The site on UPF0262 protein ELI_10965 from Erythrobacter litoralis poses a problem of mixed chemistry. Aromatic and aliphatic side chains lie among charged ones on a largely helical surface, so a binder must cover nonpolar groups while leaving their polar neighbors solvated or paired. All structures here are computed, and every effect on binding should be read as a prediction drawn from them.

Target sequence: MAQHRISHISLDENTILWRNADIEQERRVAIYDLIEENTFKPVRSNAAGHTGPYRLHLSVQDGRLAMDIRDRDDEELEMLILGLARFRRPIREYFAICDSYYQAIRKATPSEIETIDMARRGVHNHAAELLIERLEGKVETDFPTARRLFTLICVLHIKG

Starting minibinder, 72 residues: DKEERARALRREFNDLRNLMREAFDQYPIDRAAAKKSGSKELLASVDQGFRTTVRALRGGQEEALRQLIALQ

A model of the two together, with the target as the first chain:
């Protein structure tokens, strides 16, 4: 059985001051889905002989994503720092789409719901492609994993 | 006719969404109790029950949404 996966994930809660119930539920579902099935192979850690599973802590530091990767015993393996400039628009679109989507489900026409659902899928897909590109050479991962990680990045405050 | 079906499907979708939220609210409580009991079997049962519940509720939500979109 492959062990190159995330077994535990945590987010820096210090940057979440206000909670929309729909966004909080999105976060909980994304964490659950991620832990249930994912592919996550840190390249440097694997080259050093580590085979997973990994514990992952996500935070934002000075407008950059910090991925603190640890082994099963919570011992630090490596820290990846990723710039988030290319994600600013996708993150903004994610929140706008989520608000529109949940309002549409309650009262919009079927045609409007389909349009918003297609837009929602597009934002997630584009963001997943960007994340895979940014992780190239650093973490081997797959598209479903990247999509869920993007959702978690969105709930992290980059800067007020 | 179509309008009534649309309203029913929206209600079903939102009811299932509320049930999903409730399941996510209850699961950590049930899991903590199972863990405190010391029974590995109970813990596994709680975890599996939650997984089954999430799958069923997600499937129901997806089906309701599919049917709602199909009404156009």
């Amino acid at each position: 059985m492959a062990q190159h996966r995330i077994s535990h994930i945590s987010l820096d809660e210090n940057t979440i001051l206000w909670r929309n119930a729909d966004i909080e539920q999105e976060r909980r579902v994304a964490i659950y889905d991620l832990i249930e099935e994912n592919t996550f192979k840190p390249v440097r850690s694997n080259a050093a002989g580590h085979t997973g599973p990994y514990r992952l802590h996500l935070s934002v530091q000075d407008g950059r994503l910090a991925m603190d990767i640890r082994d099963r015993d919570d011992e630090e393996l490596e820290m990846l720092i990723l710039g988030l400039a290319r994600f600013r628009r996708p993150i903004r679109e994610y929140f706008a789409i989520c608000d529109s989507y949940y309002q549409a489900i309650r009262k919009a026409t079927p045609s409007e719901i389909e349009t918003i659902d297609m837009a929602r899928r597009g934002v997630h897909n584009h963001a997943a492609e960007l994340l895979i590109e940014r992780l190239e050479g650093k973490v081997e991962t797959d598209f479903p994993t990247a999509r869920r990680l993007f959702t978690l990045i969105c709930v992290l405050h980059i800067k007020g | 006719d179509k309008e009534e079906r649309a309203r029913a499907l929206r209600r079903e979708f939102n009811d299932l969404r509320n049930l999903m939220r409730e399941a996510f609210d209850q699961y950590p409580i049930d899991r903590a109790a199972a863990k405190k009991s010391g029974s590995k079997e109970l813990l596994a049962s709680v975890d599996q029950g939650f997984r089954t519940t999430v799958r069923a509720l997600r499937g129901g939500q997806e089906e309701a949404l599919r049917q709602l979109i199909a009404l156009q």

The binder meets the site with two helices and its C-terminal residue. Each variant is built on the incumbent, the best design so far, and compared with it. Mutations are always in the binder, and target residues are labeled as such.

## Variant 1

F50->K replaces a helix 2 ring that rests against target Y32. The predicted effect is strongly negative. K50 finds no steady partner, and the salt bridges of binder R21 and R51 also disappear. A flexible, charged chain is probably a poor substitute for an aromatic face against the tyrosine.

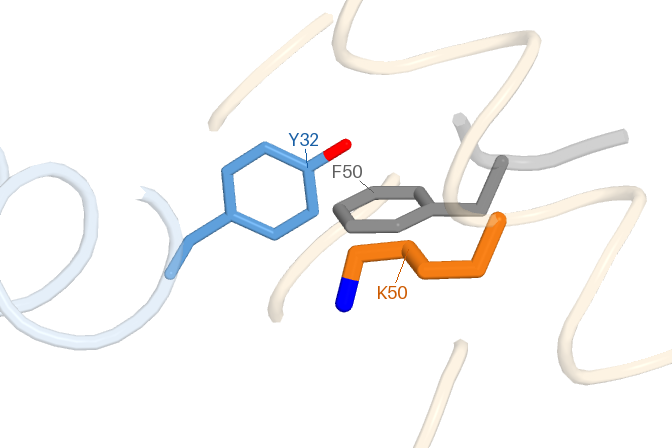
F50->K near target Y32, with the old side chain gray, the new one orange and target residues blue. Throughout, dashed lines are the polar contacts of just the one model drawn; the text follows the consensus of the predictions, so the two can differ.

## Variant 2

R21->S removes a helix 1 salt bridge to target D22, and Q72->A shortens the terminal residue, which contacts target P110 and hydrogen-bonds to target S111 and E114. The variant is predicted to bind much more weakly. S21 only grazes the target, and A72 keeps the packing without the hydrogen bonds. Losing polar links at both ends of the interface may be costly in this background.

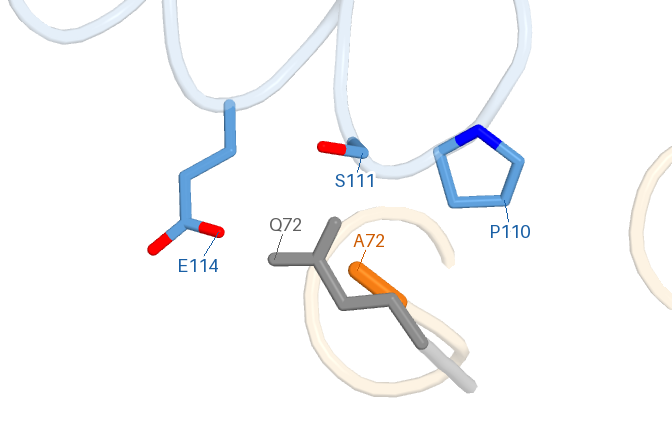
Q72->A with target P110, S111 and E114.

## Variant 3

F13->K changes the helix 1 residue covering target I105. The predicted effect is large and negative. No reliable bound arrangement emerges, which suggests that nonpolar cover for this isoleucine helps seat the whole binder.

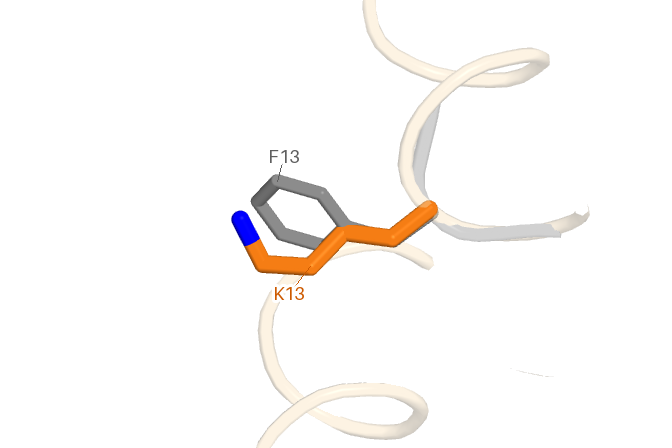
F13->K, with the old binder laid onto the new pose.

## Variant 4

R10->S joins R21->S and Q72->A. In helix 1, R10 lies against target I105 and R106 and bonds to the backbone of target A108, while R21 and Q72 make the polar links described above. Predicted binding is essentially unchanged, and the incumbent stays. S10 hydrogen-bonds to the backbone of target I105 and touches target A108. Since only R10->S separates this from variant 2, it appears to offset that loss, perhaps because serine fits closely against the target backbone.

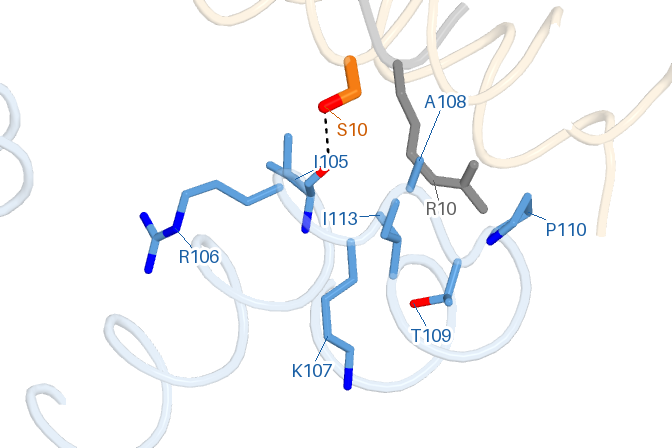
R10->S beside target I105 through P110.

## Variant 5

R10->W and Q72->M alter the same two hydrogen-bonding positions, while F24->Q replaces a helix 1 ring lying across target R28, V29 and Y32. Much weaker binding is predicted. The binder cannot be placed with confidence. Loss of the ring or added bulk at position 10 could be responsible, but the mutations cannot be separated.

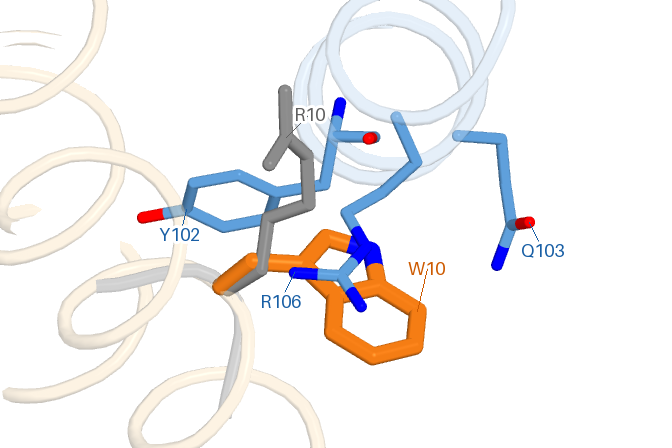
R10->W near target Y102, Q103 and R106, with the old binder laid onto the new pose.

## Variant 6

V54->Y enlarges a helix 2 residue that touches target Y32. The predicted effect is positive, and this variant becomes the incumbent. Y54 keeps that contact and hydrogen-bonds to target D33, although binder R21 loses its salt bridge. Tyrosine plausibly suits this spot by offering a ring to the aromatic neighbor and a hydroxyl to the acidic one.

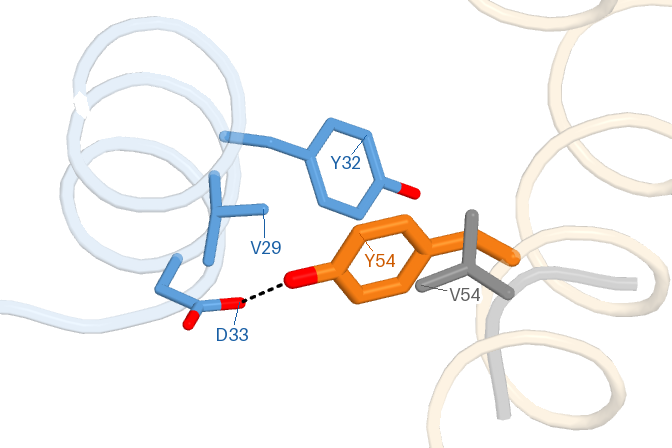
V54->Y with target V29, Y32 and D33.

## Variant 7

F24->D replaces the ring on target R28, V29 and Y32, and D25->A removes the adjacent salt bridge to target R28. In helix 2, L65->H changes a contact with target Y101 and I105. This combination is predicted to bind far more weakly. No dependable pose results, possibly because two nonpolar contacts turn polar just as an ion pair is lost.

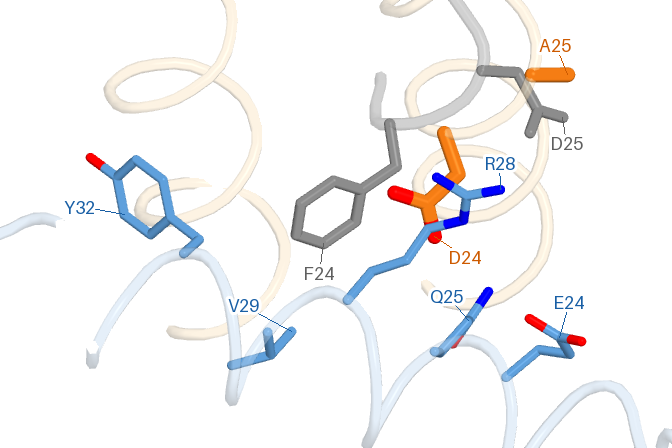
F24->D and D25->A with target E24, Q25, R28, V29 and Y32.

## Variant 8

F13->W enlarges the ring on target I105, R51->K exchanges the helix 2 partner of target E36, and Q72->A removes a hydrogen bond to target E114. The predicted effect is slightly positive, and all three are carried forward. W13 spans target Y102, I105 and R106, K51 preserves the salt bridge, and A72 still meets target P110 and S111. Broader aromatic coverage may outweigh the lost bond.

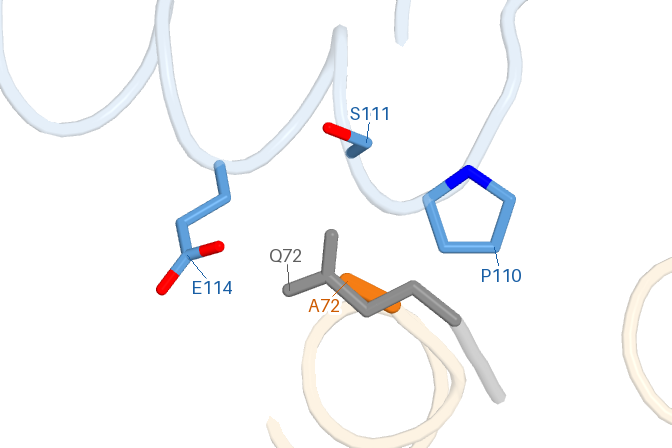
Q72->A beside target P110, S111 and E114.

## Variant 9

K51->L removes the charge paired with target E36, and L71->M alters a helix 2 contact with target P110. Binding is predicted to weaken. M71 still reaches the proline, whereas L51 has no lasting contact, making the missing salt bridge the likelier cause.

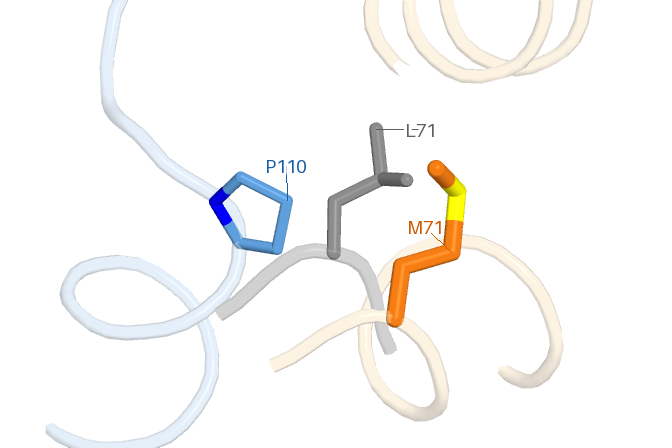
L71->M with target P110.

## Variant 10

K51->S replaces the same partner of target E36, alongside L65->M at target I105 and A72->V at target P110 and S111. The predicted effect is negative. M65 extends to target Y101 and I113 and V72 keeps the terminal contacts, but S51 only brushes the surface. The extra packing apparently fails to repay the lost charge pair.

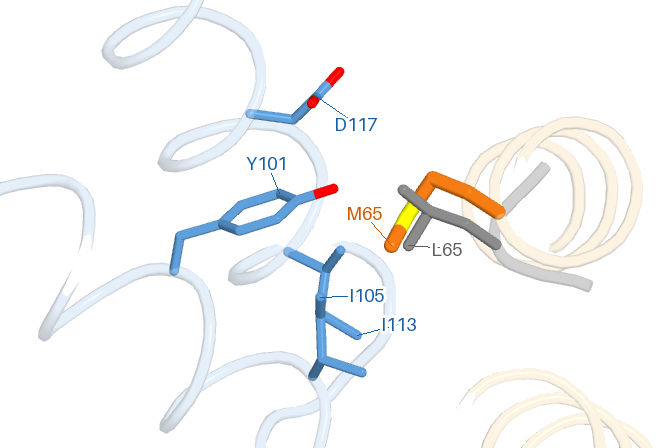
L65->M among target Y101, I105, I113 and D117.

## Variant 11

R10->S shortens a residue bonded to the backbone of target I105, R106 and A108. R17->F replaces a helix 1 arginine that pairs with target D22, touches target Q25 and Y102, and lies near target R106. The variant is predicted to bind more tightly and becomes the incumbent.

S10 retains backbone bonds to target I105 and R106, F17 lies against target D22 and Q25, and binder N14 gains a hydrogen bond to target R106. Relief of repulsion near that arginine may contribute, though neither mutation is tested alone here.

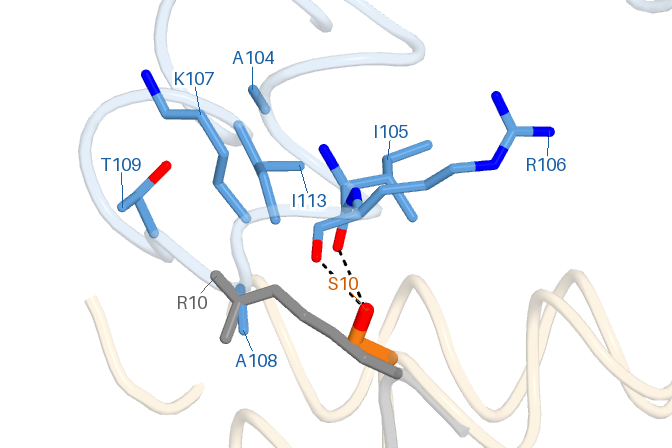
R10->S with target A104 through T109 and I113.

## Variant 12

S10->A removes the hydroxyl at the target backbone, M20->L changes a helix 1 contact with target Q25, and L65->V shortens the side chain on target I105. The predicted effect is neutral, so the incumbent stays. A10 touches target A108, L20 maintains its predecessor's contact, and V65 scarcely reaches the target. Small size may matter more at position 10 than hydrogen bonding.

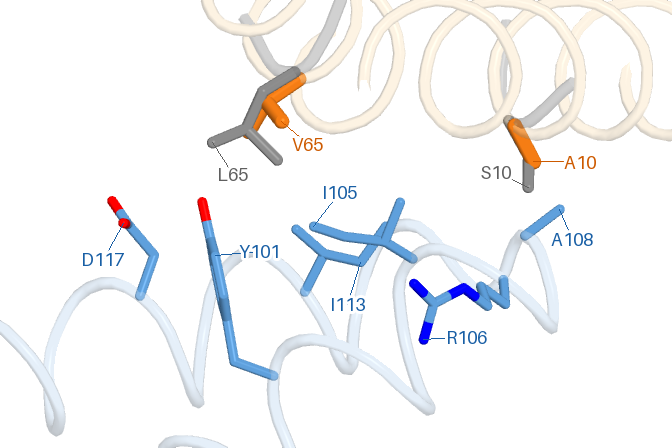
S10->A and L65->V with target Y101, I105, R106, A108 and I113.

## Variant 13

F17->L replaces the ring on target D22 and Q25, and F50->I the ring on target Y32. I69->Y changes a helix 2 residue against target I113, E114 and D117. The predicted effect is strongly negative. Y69 hydrogen-bonds to target D117, but L17 retains only target Q25 and I50 hardly meets the tyrosine. Together with variant 1, this suggests that position 50 needs its ring.

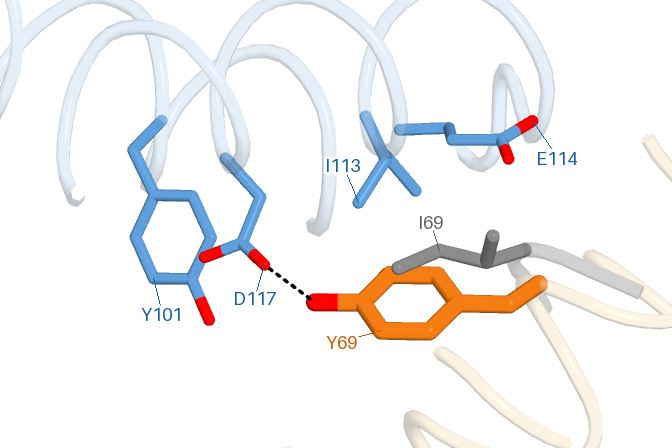
I69->Y with target Y101, I113, E114 and D117.

## Variant 14

W13->M replaces the ring on target Y102 and I105. R21->Y changes a residue whose backbone bonds to target Q25, and L68->R a helix 2 contact with target I113. The variant is predicted to bind more weakly. Y21 adds contacts with target A21 and E24, and R68 bonds to the backbone around target I105, but M13 loses target Y102. The new polar bonds may not repay desolvation and reduced nonpolar packing.

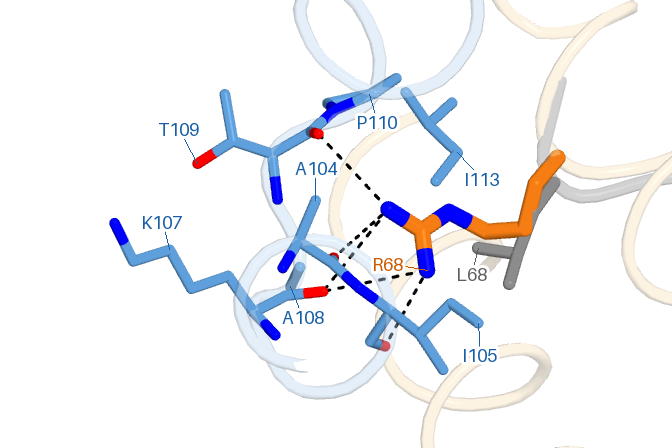
L68->R with target A104, I105, K107, T109 and I113.

## Variant 15

N14->W replaces the helix 1 hydrogen-bond partner of target R106, F24->Q the ring on target R28, V29 and Y32, and R55->H a helix 2 salt bridge to target E36. The predicted effect is negative. W14 covers target Y102, I105 and R106, and H55 hydrogen-bonds to target E36. Q24 bonds to target Q25 but leaves target V29 and Y32. That lost packing is a plausible cause, although position 24 is never mutated alone.

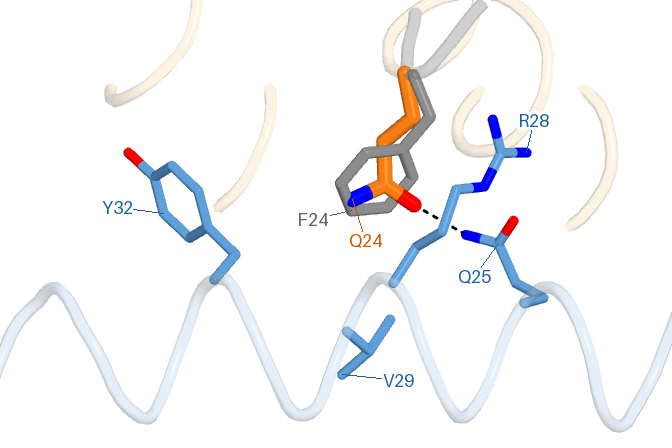
F24->Q with target Q25, R28, V29 and Y32.

## What the predictions favor

Variant 11 ranks highest and is predicted to bind far more tightly than the start. It carries R10->S, F13->W, R17->F, R51->K, V54->Y and Q72->A.

Final sequence: DKEERARALSREWNDLFNLMREAFDQYPIDRAAAKKSGSKELLASVDQGFKTTYRALRGGQEEALRQLIALA

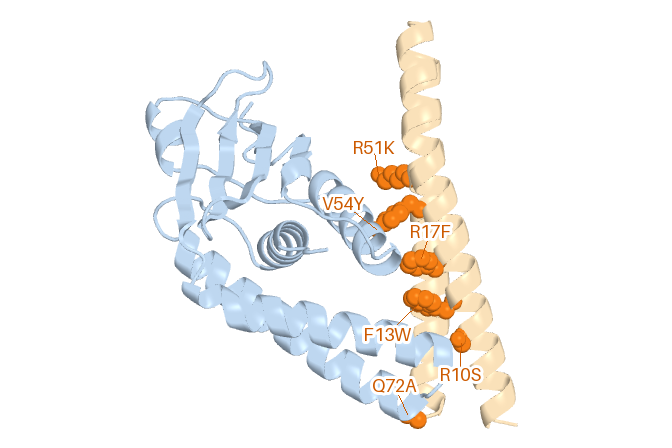
The final complex, with the target pale blue, the binder pale orange and side chains that differ from the start as orange spheres.

The predictions favor an interface built on aromatic side chains. Binder F24, F50 and Y54 gather around target Y32, with the Y54 hydroxyl reaching target D33, while a large ring at position 13 covers target Y102 and I105. Aliphatic residues at binder positions 65, 68 and 69 extend this cover across target I105 and I113.

At the edges, the models favor a positive charge at position 51 opposite target E36, and a small residue at 10 together with phenylalanine at 17. Alanine at 72 is acceptable in some combinations. The clearest changes to avoid are lysines in place of the rings at 13 and 50. Combined mutations also argue against polar residues at 24, uncharged residues at 51, and trading nonpolar packing for extra hydrogen bonds.